The target is a DUF3284 domain-containing protein from Spiroplasma.

Target sequence: MENNLLEQVYNYEKAVYQNTQQEQKRIMAVAVHFEIPAMPTEIFEILYKFLNQDAKTKITKDSSTGQVFIRKFNNQTLHYVLTKNHYTKEIELATFIDMNLFKINFDLIKVNNVNSEIVYTESWRWPTALKIKYRQKKLFKQKVKDKGYEIKTSIFEQLK

Starting minibinder: MSEDDALGRIESVRRDRYLVKASLEDKDLIRVKILNRDKDEMMTEYIKPGEEIELDRKKLDIDAEDREEIAENVKELAKEVFEEDD

Here is the predicted structure of the unmutated complex.
């Protein structure tokens, strides 16, 4: 039987955590967060617009986990599987790049009746025991911060 | 329908500094995310129901006085997420 991309992601993650303590040390995740003066529904609609920019097949609140979307992210066009699509709460997309698992994630938290917080996370998992060097982590942190600023700017522009 | 995810904040620890979230990812596999807002660091860990999370400073910069409370909060959220789906 052919494995679909969603099943490949789940099997990859399950095998990693079941088999070795060292594999957990090969996870690099960086998150940026910011508050937005809008309610979760407003922000989520903007997030879909952002994710769907120049896309033929659109991600909507009704899209199912397991659906595959071709998206350009960080100047690469890749096949992303939707692993989470919890309206007003979380969106997560995953892909494989050179046998490494890459994920982008948006967590949305209502702070009060005026503000919400978005947490944008990029993460990598590697199949081999690598020592992640400080320089690599620093460069990745800067890349995620830059992307987070781009996302924040786009959201605020849409709220005008 | 019940939420598949539980969002936790460390109420008795500086909640403006840490965010804890748990979600059920498979039959008995729970994904735990812990954000340190001051450092822009996210720790992602997978545990089984009833397991305690090991908070290693190499994975996430967590003050020593906060580790036990965060670990207990994770345990409570993981239980909530697992039992909600049952």

The structures and binding outcomes described here were all computed, not measured.

The first variant carried L7N, at a binder loop leucine that rested against target I109. Its predicted binding was about as strong as that of the parent, the best design so far. The asparagine only grazed target H86, and binder D40 lost its salt bridge to target K145, while binder E41 and Y46 gained packing. The leucine appeared dispensable, but the change offered no advantage and was not kept.

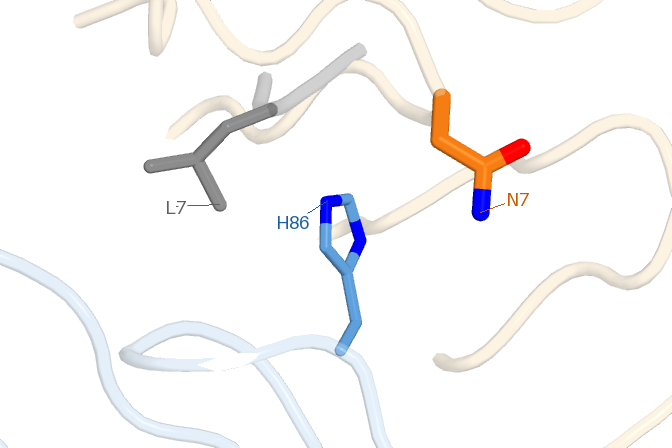
L7N near target H86, with the old binder overlaid on the new pose, the old side chain gray, the new one orange and target residues blue. In every panel, a dashed line is a polar contact in that particular model; some don't hold up in repeat predictions, and the text doesn't count them.

R9D+E45R reversed two binder charges: loop residue R9 had no lasting contact with the target, and E45, in the fourth strand, only brushed target Q24. Relative to the parent, the pair made the predicted interaction stronger, and both changes were carried forward. The binder settled differently, with R45 lying against target Q24 and K25. Binder R14 also reached target V111 and formed salt bridges with target E35 and E117. The long arginine at 45 plausibly supplied useful packing, although neither change was tested alone.

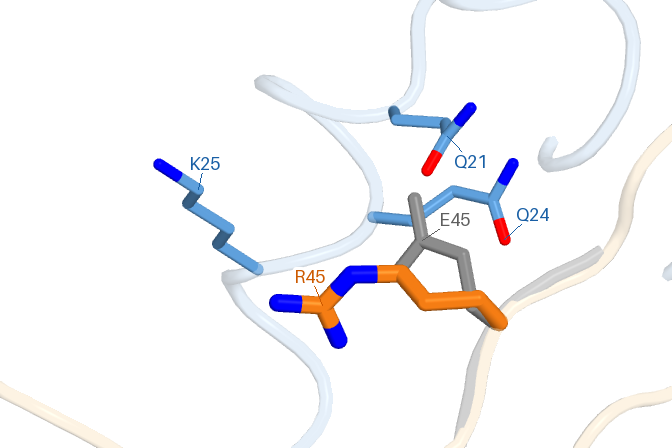
E45R with target Q21, Q24 and K25.

K48R+E51I altered two binder loop residues, of which K48 skimmed target Y17 and E51 hydrogen-bonded to target Q21. Binding was predicted to weaken, so the parent stayed. R48 met target Q18, but I51 found no regular partner, and binder R14 lost its recently gained contacts. An isoleucine side chain cannot hydrogen-bond to a glutamine, which may account for part of the loss.

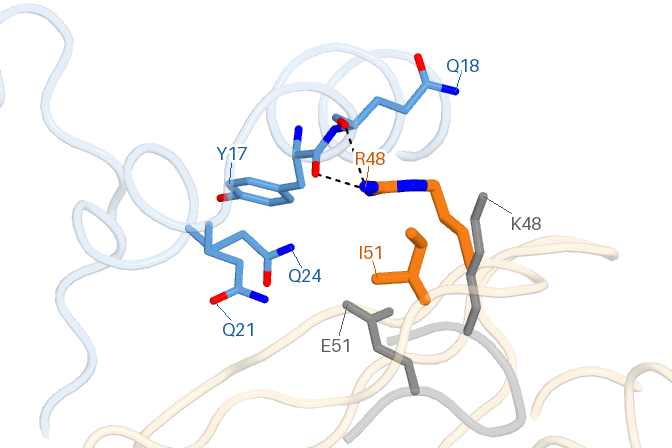
K48R+E51I with target Y17, Q18, Q21 and Q24.

R14Y+R45N replaced two binder arginines: R14, in the first strand, which touched target E35, V111 and E117, and R45, which lay along target Q24 and K25. After these changes, the binder showed a large loss in predicted affinity, and both arginines were retained. Y14 disengaged, while N45 made only a hydrogen bond to target Q24. The binder moved, breaking the backbone hydrogen bonds from its M42 to target A29 and from its Y46 to target Q24. This wider disruption probably mattered, but it could not be assigned to either change.

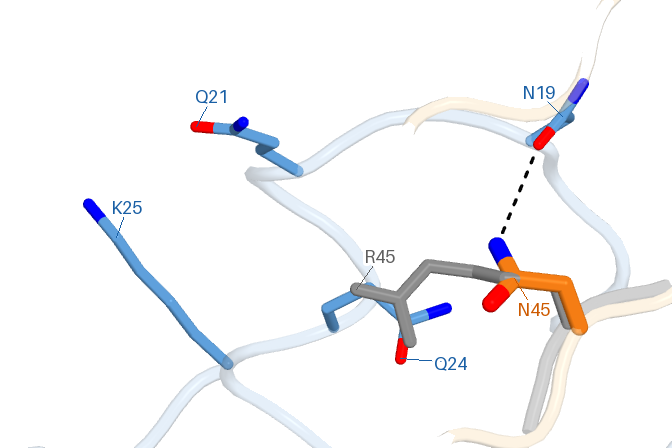
R45N with target N19, Q21, Q24 and K25.

R31K+E54A involved binder R31, in the third strand, which formed salt bridges with target E90 and E92 close to the like charges of target K84 and K103. Binder E54, in a loop, touched target Q21 and shared a backbone hydrogen bond with it. This variant was predicted to bind far less readily and was dropped. K31 kept only the bridge to E92, A54 left Q21, and the displaced binder lost its backbone bond to target A29. Lysine may span two carboxylates less well than arginine's broad guanidinium group, though the alanine could also have been responsible.

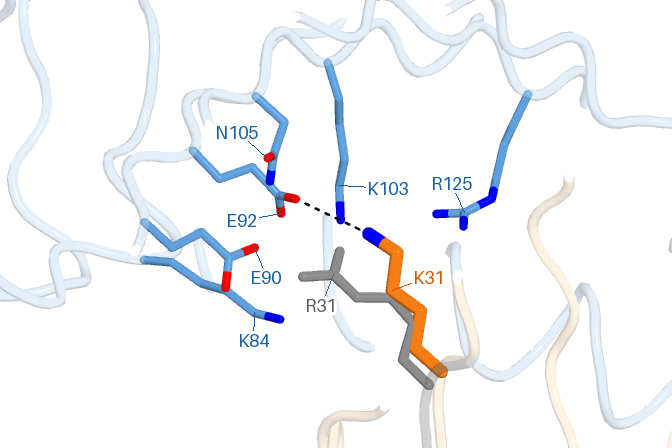
R31K with target K84, E90, E92, K103, N105 and R125.

M42I+I53Q changed two binder loop positions. M42 paired backbone to backbone with target A29 and nestled against target A29, A31 and T121, whereas I53 had only marginal contact with target Q21. Modelled binding was far weaker than in the parent, and neither change was kept. I42 still touched both alanines but missed T121, and the repositioned binder lost its backbone bonds to both A29 and A31. A shorter, beta-branched side chain may fit poorly along this target strand, although I53Q could have contributed.

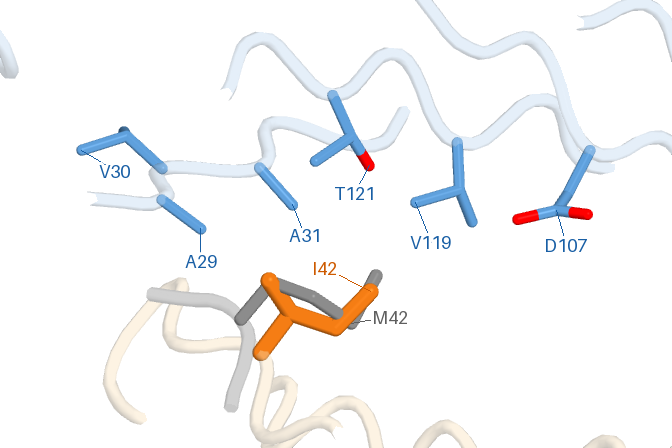
M42I with target A29, V30, A31, D107, V119 and T121.

Y46S removed a ring from the binder's fourth strand, where the tyrosine hydrogen-bonded to target E13, leaned on target Y17 and Q24, and made a backbone hydrogen bond with Q24. The change made the predicted interaction far weaker and was rejected. The variant could not be placed reliably on the target, so its contacts were unknown. Serine probably lacked both the surface to cover Y17 and the length to bring its hydroxyl to E13.

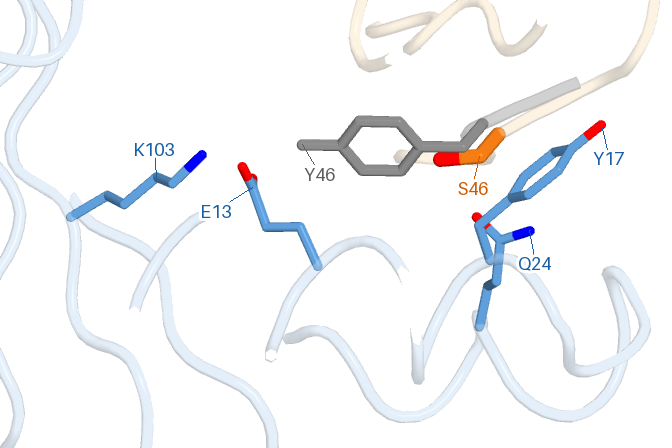
Y46S overlaid on the parent's pose, with target E13, Y17, Q24 and K103.

E52K+D56V replaced two acidic binder loop residues. E52 had a backbone hydrogen bond with target Q21, and D56 sat against target K25 in a salt bridge. Computed binding was essentially unchanged, and the parent remained. K52 preserved the bond, as a main-chain interaction allows, while V56 scarcely reached K25. That salt bridge seemed to be worth little, unless the two changes offset each other.

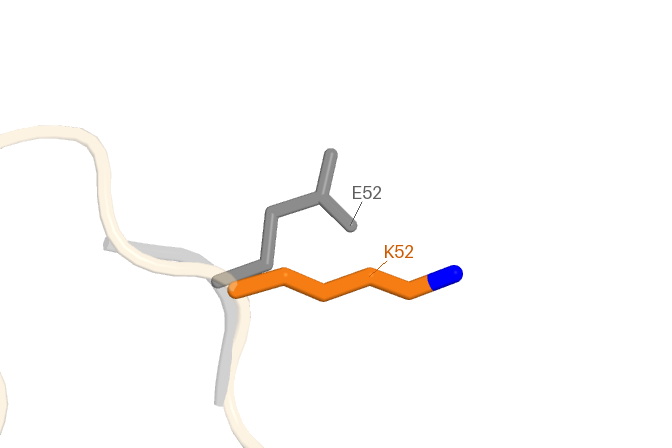
E52K, with no target residue near enough to be drawn.

R31E+Y46T revisited the binder arginine that bridged target E90 and E92 and the tyrosine that engaged target E13, Y17 and Q24. The binder lost predicted affinity relative to the parent, and the pair was set aside. In an altered pose, E31 formed salt bridges with target K84 and R125 but lay near the like charge of target E92. T46 touched target Y17 and hydrogen-bonded to target E23, and the backbone bond to target A29 disappeared. This patch of mixed charge apparently offered partners to either sign at position 31, though the new arrangement did not match the old.

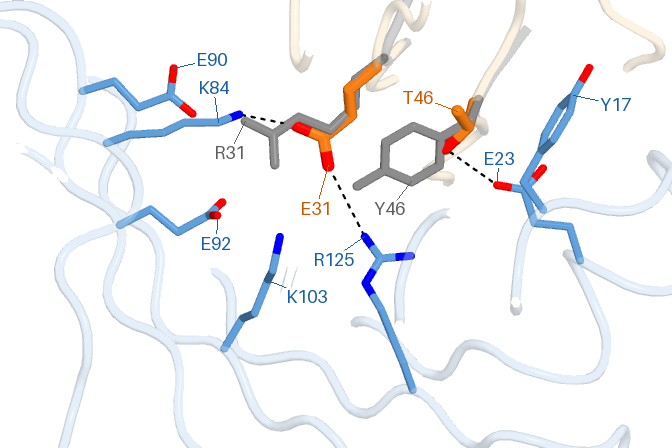
R31E+Y46T with target Y17, E23, K84, E90, E92, K103 and R125.

Y46T was then made alone, again replacing the binder tyrosine beside target E13, Y17 and Q24. The variant was expected to bind far less readily than the parent and was discarded. As with serine, no dependable placement emerged, suggesting that a small hydroxyl-bearing residue could not stand in for the ring. R31E had seemingly cushioned this loss in the preceding variant, perhaps by supporting another pose.

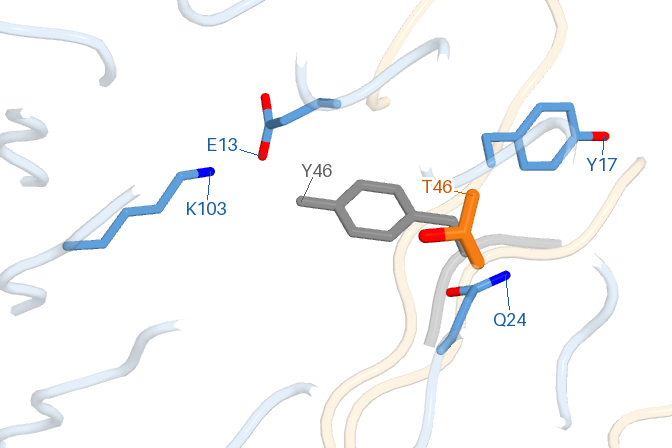
Y46T overlaid on the parent's pose, with target E13, Y17, Q24 and K103.

E41Y replaced a binder loop glutamate that formed a salt bridge with target K141. In this variant, predicted binding was stronger than in the parent, and the change was carried forward. The tyrosine itself only brushed target A29. However, binder D40 took over the bridge to K141 and gained contact with target V30, while binder R37 added packing against target E117. The benefit therefore probably came from a better-seated loop. Binder R14 lost both its salt bridges, which suggested that they were not essential.

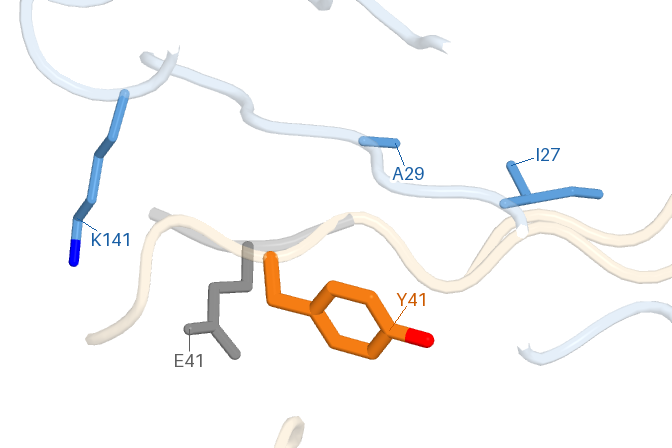
E41Y with target I27, A29 and K141.

M43Q changed a residue in the binder's fourth strand that had no consistent contact with the target. Relative to the new parent, it weakened the modelled interaction and was not adopted. The glutamine likewise found no partner, and the only contact lost was the packing of binder D40 against target K145. The contacts did not clearly explain the result.

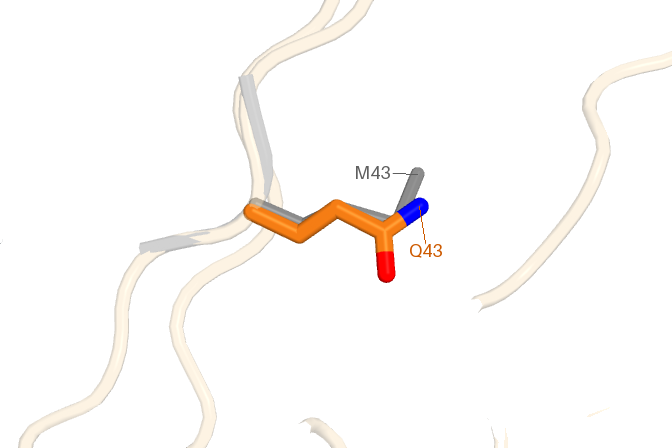
M43Q, with no target residue within drawing range.

K21Y replaced a lysine in the binder's second strand that lay against target D107 in a salt bridge. The prediction was for weakened binding, so lysine stayed. Y21 hydrogen-bonded to D107 and touched both it and target I109, but binder L19 lost I109 and binder K33 lost its bridge to target E90. A neutral ring seemed a poor exchange for a positive charge beside these acids, even though binder R14 regained its salt bridges.

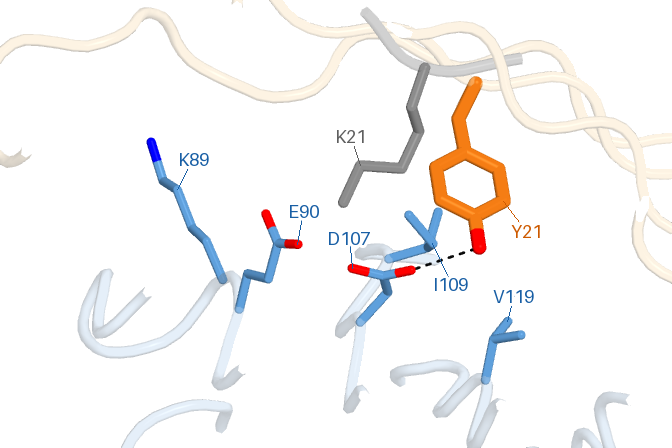
K21Y with target K89, E90, D107, I109 and V119.

S23I+D61E altered binder S23, a second-strand residue in light contact with target K84, and binder D61, a loop residue without a stable target partner. Predicted affinity fell, and neither change was kept. I23 only skimmed target K84 and E90, and E61 remained unengaged. Elsewhere, packing was lost at target Q21, V30 and A31 and gained at target E13 and V119. Isoleucine may have suited its charged surroundings poorly, but the cause was not isolated.

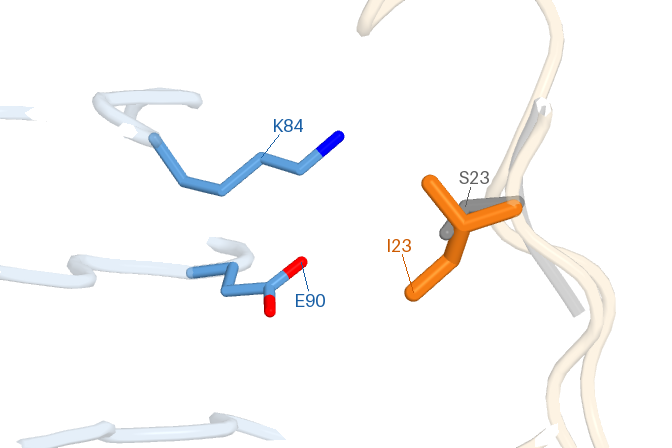
S23I with target K84 and E90.

D40G removed a binder loop side chain from a residue that touched target V30, formed salt bridges with target K141 and K145, and paired through its backbone with target A31. The binder was now predicted to engage less readily, and aspartate was retained. Glycine kept only the backbone bond, so the loss probably reflected the missing side-chain contacts, perhaps with added loop flexibility.

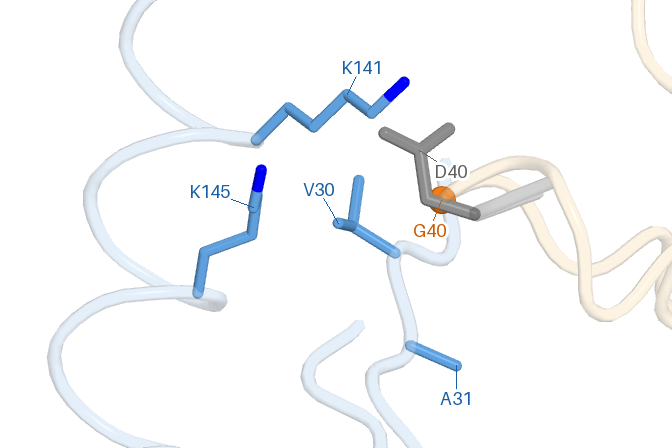
D40G with target V30, A31, K141 and K145.

D5E+M43Q combined a change in the binder's first helix with the earlier one in its fourth strand, at positions that had no persistent target contact. Computed binding was weaker than in the parent, which stayed in place. Neither new residue engaged the target, leaving the loss unexplained by contacts, though it was consistent with M43Q alone.

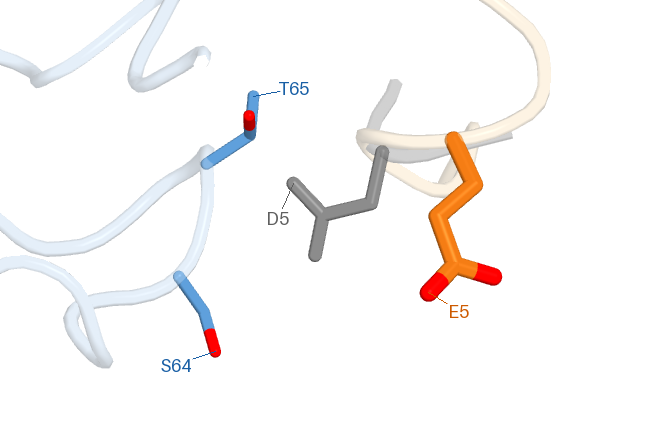
D5E with target S64 and T65.

The best design overall carried R9D+E41Y+E45R. It was predicted to bind far better than the starting design, with a confidently modelled interface.

Final sequence: MSEDDALGDIESVRRDRYLVKASLEDKDLIRVKILNRDKDYMMTRYIKPGEEIELDRKKLDIDAEDREEIAENVKELAKEVFEEDD

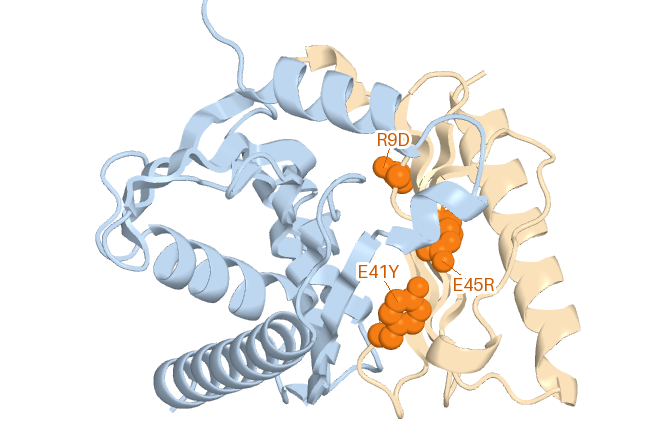
The final complex, with the target pale blue, the binder pale orange and the side chains changed by R9D+E41Y+E45R as orange spheres.

The predictions favored a binder that paired its backbone with target A29 and A31, using methionine at 42 to reach target T121, tyrosine at 41, and aspartate at 40 to meet target K141 and K145. The clearest single requirement was tyrosine at binder position 46, against target E13 and Y17. Positive binder side chains suited the target's acidic strand residues: K21 at D107, R31 at E90 and E92, and the untested K33 and R37 at E90, D107 and E117. Paired changes also supported, less directly, binder R45 along target Q24 and K25, and binder E51 and E54 around target Q21.

The predictions argued against small residues at binder position 46, glycine at 40, tyrosine at 21 and glutamine at 43, and more tentatively against isoleucine at 42. Every variant that lost the backbone bond to target A29 was predicted to bind more weakly, whatever new contacts it made.